# Side-chain swaps in an antibody Fv designed against ribosomal protein bL12

The site on bL12, a large ribosomal subunit protein from Bacillota, posed a problem of mixed chemistry: small aliphatic side chains lay beside acidic groups and a glycine-rich loop. A binder had to cover the nonpolar surface while compensating for the water it displaced from polar atoms. All structures and binding outcomes here were computed, not measured.

Target: MASEKVTSILEEIKGLSVIELFDLEKAIEEEFGVSAAAVAVSAGAGAGAGAAAAEQTEFTVMLKSFGDSKMGVIKAVKDVLGMGLKEAKELVEKAPVALKENVSKEEADALVAKLADCGGEIEVK

Starting Fv: VH: QVQLQQSGSELVRPGASVKLSCKASGYTSKRSSDHWVKQRPGQGLEWIGTIYHNIVKGYYDEKFKNKATLTVDTSSSTAFMQLSSLTSEDSAVYFCTRTVFIGDIPLRFAYWGQGTLVTVSA VL: QAVVTQESALTTSPGETVTLTCRSSTGAVTSSNSFNWVQEKPDHFFTGLIGDTTYRIPGVPARFSGSLIGHKAALTITGAQTEDESVYFCALSIVPLTVFGGGTKLTVL

Modelled complex:
Amino acid sequence: MASEKVTSILEEIKGLSVIELFDLEKAIEEEFGVSAAAVAVSAGAGAGAGAAAAEQTEFTVMLKSFGDSKMGVIKAVKDVLGMGLKEAKELVEKAPVALKENVSKEEADALVAKLADCGGEIEVK
Amino acid sequence: QVQLQQSGSELVRPGASVKLSCKASGYTSKRSSDHWVKQRPGQGLEWIGTIYHNIVKGYYDEKFKNKATLTVDTSSSTAFMQLSSLTSEDSAVYFCTRTVFIGDIPLRFAYWGQGTLVTVSA
Amino acid sequence: QAVVTQESALTTSPGETVTLTCRSSTGAVTSSNSFNWVQEKPDHFFTGLIGDTTYRIPGVPARFSGSLIGHKAALTITGAQTEDESVYFCALSIVPLTVFGGGTKLTVL
Repeated sequence: MASEKVTSILEEIKGLSVIELFDLEKAIEEEFGVSAAAVAVSAGAGAGAGAAAAEQTEFTVMLKSFGDSKMGVIKAVKDVLGMGLKEAKELVEKAPVALKENVSKEEADALVAKLADCGGEIEVK
Repeated sequence: QVQLQQSGSELVRPGASVKLSCKASGYTSKRSSDHWVKQRPGQGLEWIGTIYHNIVKGYYDEKFKNKATLTVDTSSSTAFMQLSSLTSEDSAVYFCTRTVFIGDIPLRFAYWGQGTLVTVSA
Repeated sequence: QAVVTQESALTTSPGETVTLTCRSSTGAVTSSNSFNWVQEKPDHFFTGLIGDTTYRIPGVPARFSGSLIGHKAALTITGAQTEDESVYFCALSIVPLTVFGGGTKLTVL
């Protein structure tokens, strides 16, 4: 339902000339009080510069191994992810396992930082 | 028993870079971290940063993020700190110190190197 | 931005019990943060004393102990000796970062 409506709008947008697209962009800015040009430039710069490809938007923090530090990793995972001891133990024993999926780069980096001395092998992919 | 042996004194010009080393013996676990600490004459200790061996990543005090770069070579049990764009403010004794674990207990700053004097002179 | 505060100086006598304290602006210890104690002897000779707030590092004399008193870390020297005259640093580790206190000069007369 919503995807059919969005698809219809997209098809009409594809039929517009460059001048008409510019006019639509200005109308959207006026109607919604935002700068569609700044959004379009940001999106275009990301797509055109390869920065969007270098700027992967979703990351997974993996526990590859708990090594010689099983209890240390369990304790760290418990505290950092805010789960019970039993849950953390069960998760860690499944290694290699995802600790968090579909997170931003900032969130992934923060998680790695909090787990820095846990003794486990941590990977962001 | 863990021992940390640091590289010798450095006399360098402003604007140069220097790479200090810290070789560890008596501890071989990958679960370890090396800390670098600055001490200027008559002053206390400033934490520069820590490199964590299990993730091979360094973390720094804000003052040193553009000054210091920490690395480690686990095959030789040697940690390194590179100081760049040296000024007279960088003249100090620099220490490496190591966290070791007994079981899961982190004994942070347990073992210290002897220090390396860096003198930046015009 | 944590601030770690220690007494600037303390004086004791041989045989006495003395307690050094260390306070953080960020509050209580968790599994990801801890207080650590380090001794500086003359000629820049540093050695660790207490790790993870309470754990005596191997080889450290038994007269040194670490504890929590309220929200402060404490280093207690039971039966101080003249060679204990040193500067003692407290370090707060909030993984992956660390902050050192200003150090306490202990005089043993």

Numbering is sequential along each chain. Binder residues are labelled heavy or light, and all others belong to the target. Each mutant was built on, and compared with, the best design so far, called the reference.

## Heavy Arg31Ser + light Tyr55Asn

With both swaps, the complex was predicted to be more stable, and this mutant became the reference. In CDR-H1, heavy Arg31 had touched Ser69, Cys118 and Gly119 and hydrogen-bonded to the Asp117 and Cys118 backbone; serine touched only Gly119. Heavy Asn54 gained backbone bonds to Leu115 and Ile122, suggesting better seating of CDR-H2. Light position 55, in CDR-L2, made no lasting contact either way, but neither swap was isolated.

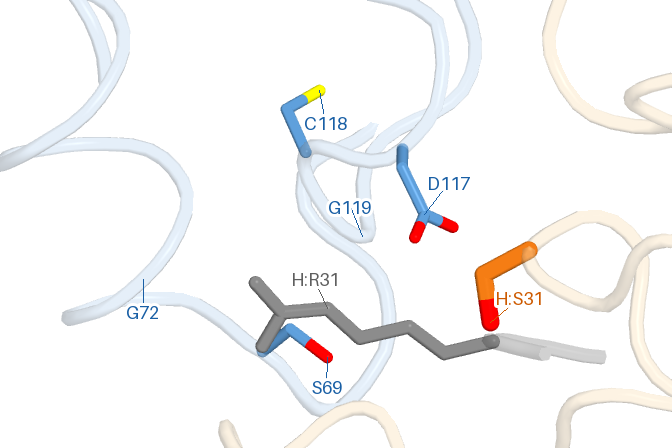
Heavy Arg31Ser near Ser69 and Asp117–Gly119, with the old side chain gray, the new one orange and target residues blue. These views use one predicted model apiece and draw its polar contacts as dashes; a bond that most other predictions lack is treated as absent in the text.

## Heavy Phe101Asn

This mutant looked like a far worse binder in the prediction. The CDR-H3 phenylalanine had lain against Asp117, Cys118 and Gly119, whereas asparagine made no persistent contact. A small amide probably could not replace a broad ring covering the loop.

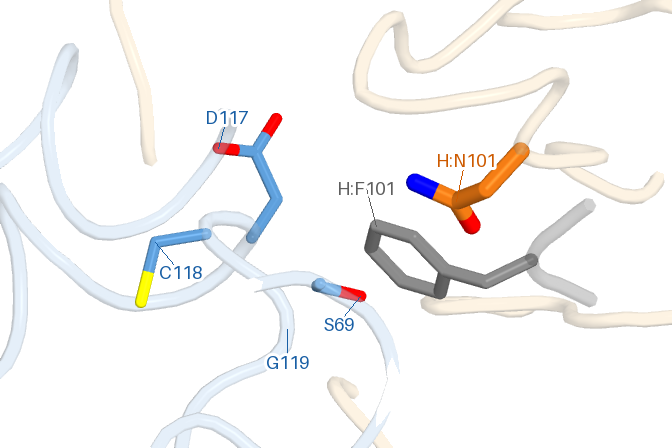
Heavy Phe101Asn beside Ser69 and Asp117–Gly119.

## Heavy Lys57Arg

The arginine form was predicted to grip the target more tightly and became the reference. This CDR-H2 position kept its salt bridge to Asp109 and added packing against Val112, plausibly through arginine's longer reach. Heavy Ser33 also gained a hydrogen bond to Asp117.

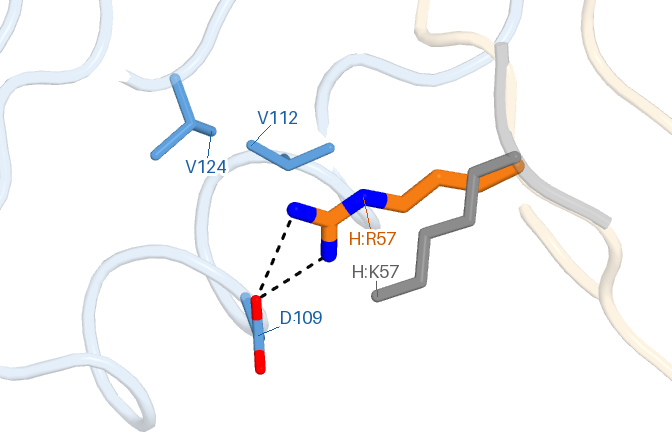
Heavy Lys57Arg with Asp109 and Val112.

## Heavy Ser33Asn

Our model estimated that this CDR-H1 swap greatly diminished binding. Both residues hydrogen-bonded to Asp117, but heavy Asn54 traded its backbone bonds to Leu115 and Asp117 for a bond to Ala116. The larger amide may have displaced the neighbouring loop.

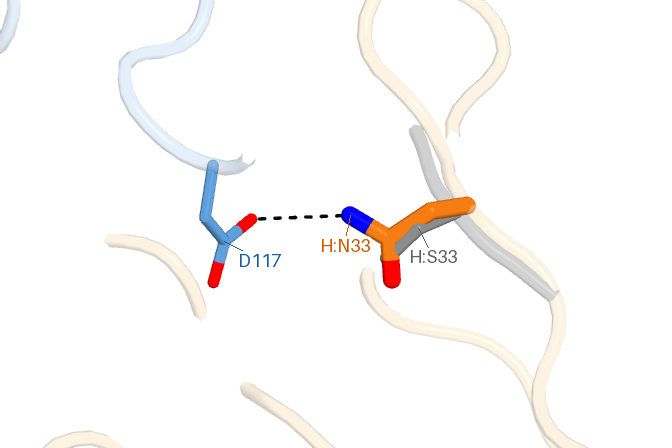
Heavy Ser33Asn beside Asp117.

## Heavy Tyr59Trp

Computed binding for this mutant showed a large loss relative to the reference. In CDR-H2, tryptophan added Val112 to tyrosine's contact with Ala113, but heavy Ser33 and Asn54 lost their bonds to Asp117. Extra bulk against the helix apparently disturbed the polar contacts.

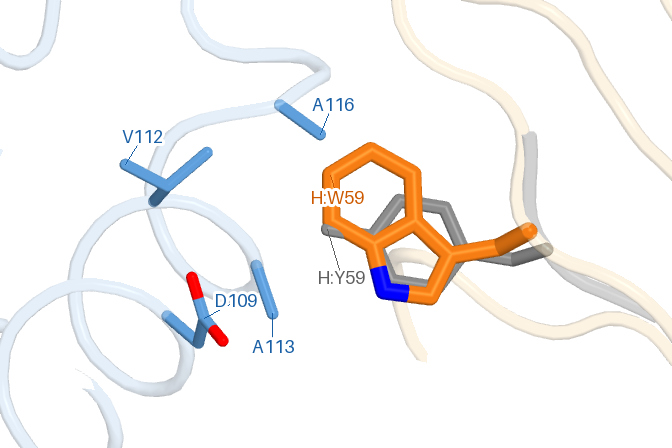
Heavy Tyr59Trp near Val112 and Ala113.

## Heavy Tyr52Asn + Arg57Val

When these CDR-H2 swaps were introduced, predicted binding declined sharply. They removed the ring covering Ala116 and Asp117 and the charge paired with Asp109. The mutant could not be placed reliably on the target, and the two effects could not be separated.

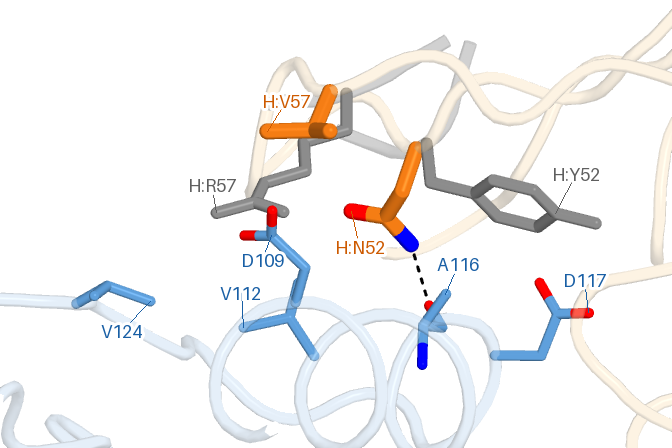
Heavy Tyr52Asn + Arg57Val with Asp109, Val112, Ala116 and Asp117.

## Heavy Phe101Ile

With isoleucine here, the complex was expected to be less stable. Phenylalanine's packing on Asp117 and Gly119 gave way to glancing contact with Ser69 and Gly119. Since asparagine also fared poorly, the flat ring seemed to matter beyond hydrophobicity alone.

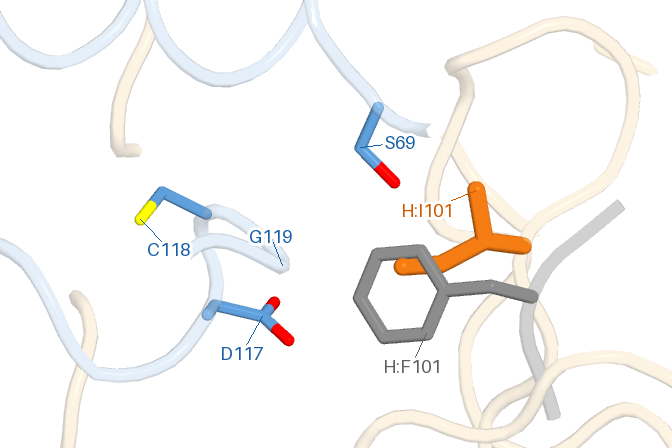
Heavy Phe101Ile beside Ser69 and Asp117–Gly119.

## Heavy Arg108Ser

This mutant looked like a far worse binder in the model. The CDR-H3 arginine had formed a salt bridge with Asp117, and without it no dependable pose emerged. Serine presumably lacked the reach and charge to compensate a covered carboxylate.

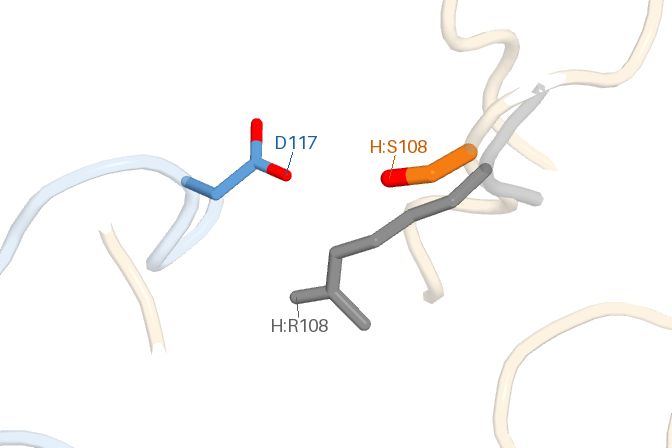
Heavy Arg108Ser with Asp117.

## Heavy Asp104Ala

The alanine form was predicted to grip about as tightly as the reference, which was retained. In CDR-H3, aspartate had touched Ser69 and Gly72 and bonded to the Gly72 backbone; alanine only grazed them. That bond apparently offered little net benefit.

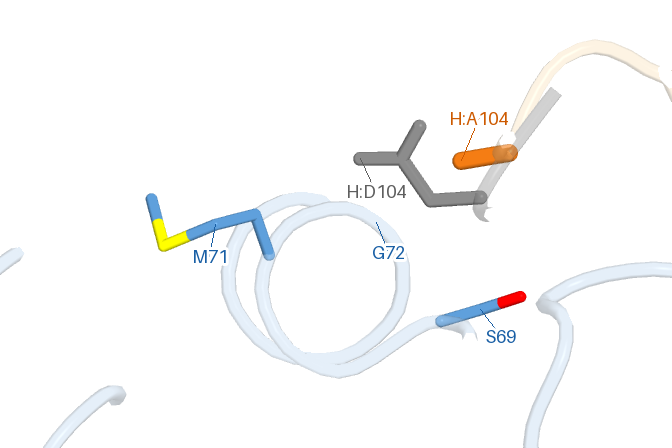
Heavy Asp104Ala near Ser69, Met71 and Gly72.

## Heavy Asn54Val

Our model estimated that this CDR-H2 swap severely weakened binding. Asparagine had hydrogen-bonded to the backbone of Leu115, Asp117 and Gly120, while its own backbone paired with that of Ile122. Valine merely rested against Glu121, probably leaving those backbone groups without partners.

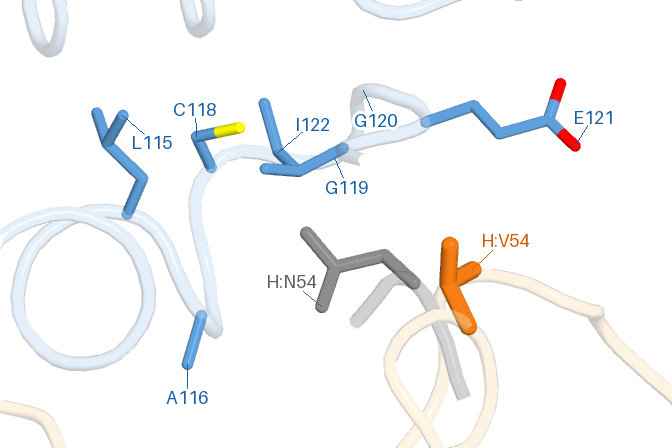
Heavy Asn54Val beside the stretch from Leu115 to Ile122.

## Heavy Phe101Ile + Gly103Ala

Predicted binding for this CDR-H3 double mutant fell below the reference. Isoleucine again only brushed Ser69 and Gly119, and alanine lost glycine's backbone hydrogen bond to Ser69. Isoleucine alone had also been unfavorable, so alanine's share was unclear.

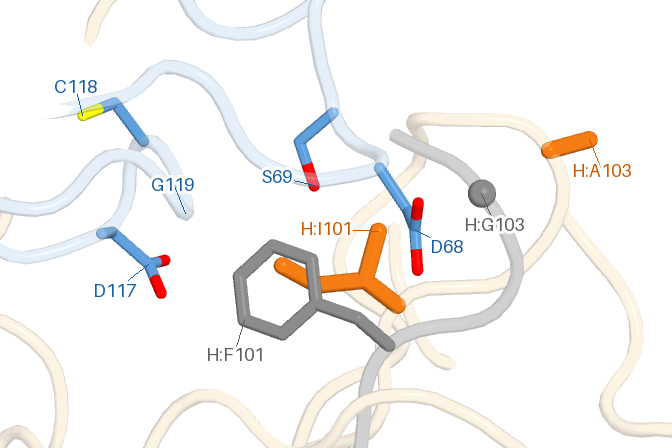
Heavy Phe101Ile + Gly103Ala near Ser69 and Asp117–Gly119.

## Heavy Gly103Gln

When glutamine was introduced, modelled binding declined. As with alanine, the backbone bond to Ser69 disappeared with no contact in its place, and heavy Ser33 and Asn54 lost their bonds to Asp117. CDR-H3 may have needed a conformation that glycine adopts most easily.

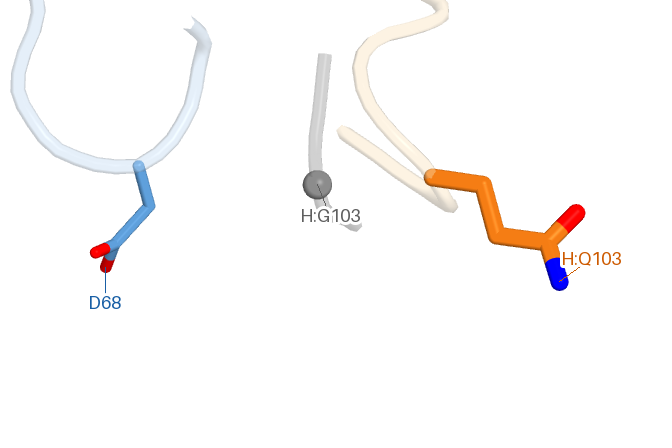
Heavy Gly103Gln near Asp68.

## Heavy Ser31Thr

With threonine here, the complex was predicted to be more stable, and the mutant became the reference. Threonine only skimmed Gly119, which serine had packed against, so its own contacts did not explain the gain. The benefit may have been indirect: heavy Pro106 and Arg108 now packed on Asp117, although heavy Lys30 lost a salt bridge to Glu121.

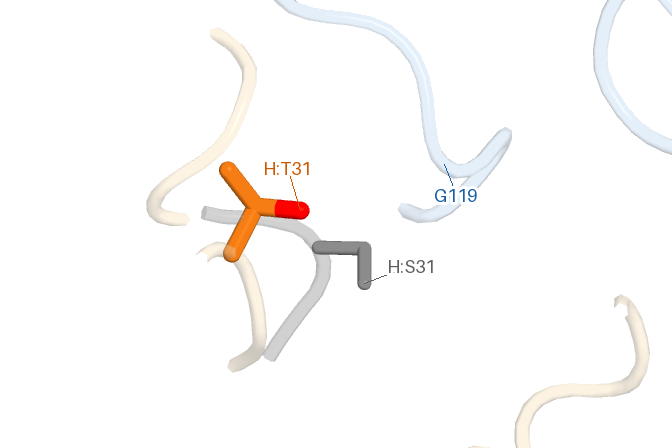
Heavy Ser31Thr beside Gly119.

## Heavy Arg57Tyr + Asp104Ser

This mutant looked like a worse binder by computation. Tyrosine lost arginine's contacts with Asp109 and Val112, while serine kept the Gly72 backbone bond but gave up packing on Ser69, Met71 and Gly72. Because heavy Asp104Ala had been tolerated, losing the arginine was the likelier cause, though this was not isolated.

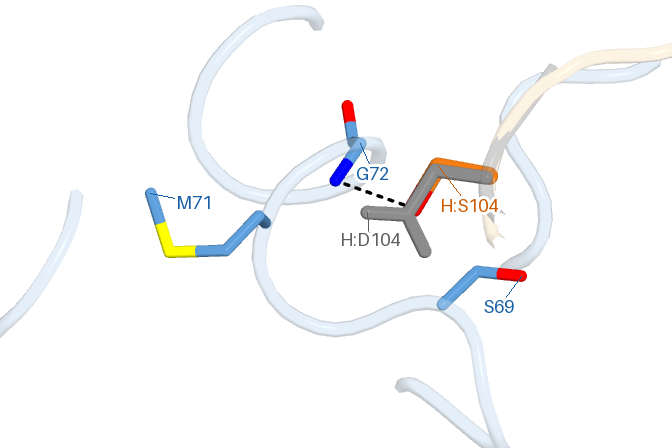
Heavy Asp104Ser near Ser69, Met71 and Gly72.

## Heavy Thr31Arg

The form with arginine restored was predicted to grip far less tightly. Where threonine had grazed Gly119, arginine packed on Ser69 and Gly119 and bonded to Ser69 and the Cys118 backbone. However, heavy Ser33 lost its bond to Asp117, and heavy Asn54 its bonds to Leu115 and Asp117. Consistent with the earlier swaps here, a long side chain seemed to gain local contacts at the expense of more valuable ones.

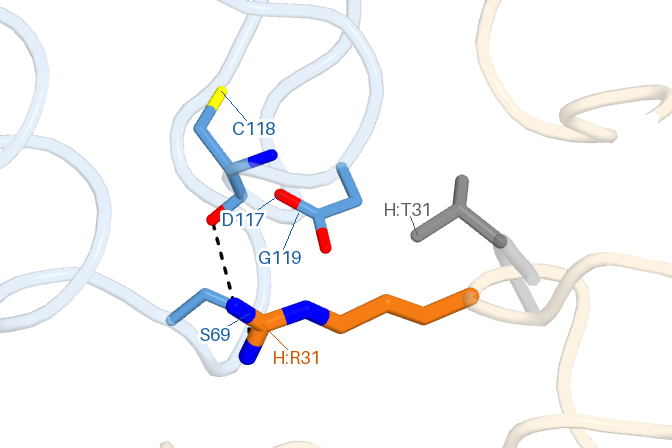
Heavy Thr31Arg beside Ser69 and Asp117–Gly119.

## Heavy Tyr52Gly

Our model estimated that this swap greatly reduced binding. Without the ring over Ala116 and Asp117, no reliable pose was found, as with the earlier mutant carrying asparagine here. Lost packing was a likely cause, although glycine may also have loosened CDR-H2.

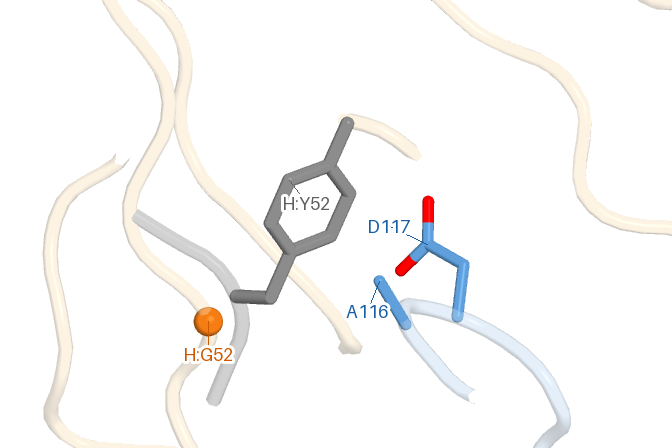
Heavy Tyr52Gly with Ala116 and Asp117.

## Light Val95Leu

Predicted binding for this CDR-L3 mutant was about level with the reference, which was retained. Both side chains packed on Ala116, suggesting that either aliphatic residue sufficed.

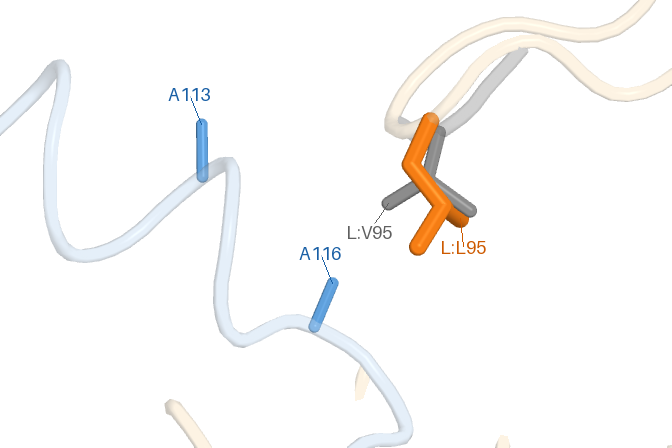
Light Val95Leu near Ala113 and Ala116.

## The final design

The best design carried heavy Arg31Thr + heavy Lys57Arg + light Tyr55Asn. It was predicted to bind far better than the starting Fv, with a confidently modelled interface.

Final Fv: VH: QVQLQQSGSELVRPGASVKLSCKASGYTSKTSSDHWVKQRPGQGLEWIGTIYHNIVRGYYDEKFKNKATLTVDTSSSTAFMQLSSLTSEDSAVYFCTRTVFIGDIPLRFAYWGQGTLVTVSA VL: QAVVTQESALTTSPGETVTLTCRSSTGAVTSSNSFNWVQEKPDHFFTGLIGDTTNRIPGVPARFSGSLIGHKAALTITGAQTEDESVYFCALSIVPLTVFGGGTKLTVL

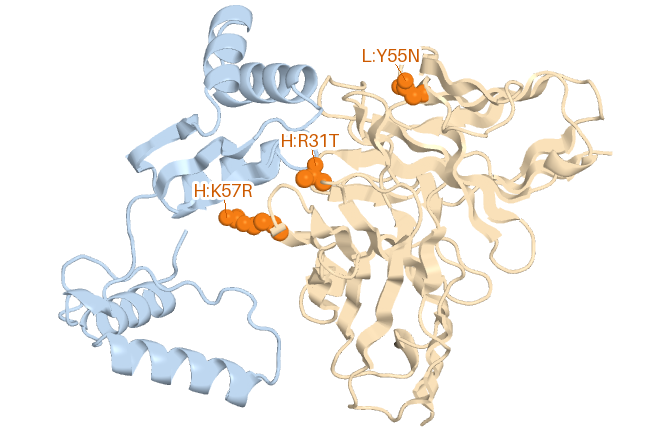
The final complex, with the target pale blue, the binder pale orange and side chains differing from the start as orange spheres.

## What the target wants from a binder

The predictions favored an interface centred on Asp117 and its surrounding backbone. The carboxylate was best served by a positive charge at heavy Arg108 and a small hydroxyl at heavy Ser33, and the backbone by the amide of heavy Asn54. Aromatic rings at heavy Tyr52 and Phe101 covered the loop, while heavy Arg57 paired with Asp109 and packed on Val112.

The models also preferred a small residue at heavy 31, with threonine best among those tried, glycine at heavy 103, and tyrosine over tryptophan at heavy 59. Heavy 104 and light 95 tolerated the single swaps tested. The changes to avoid were removing the rings, the arginines or the backbone-binding amide, and adding bulk at heavy 31, 33 or 59, where even added contacts did not offset the predicted loss of hydrogen bonds around Asp117.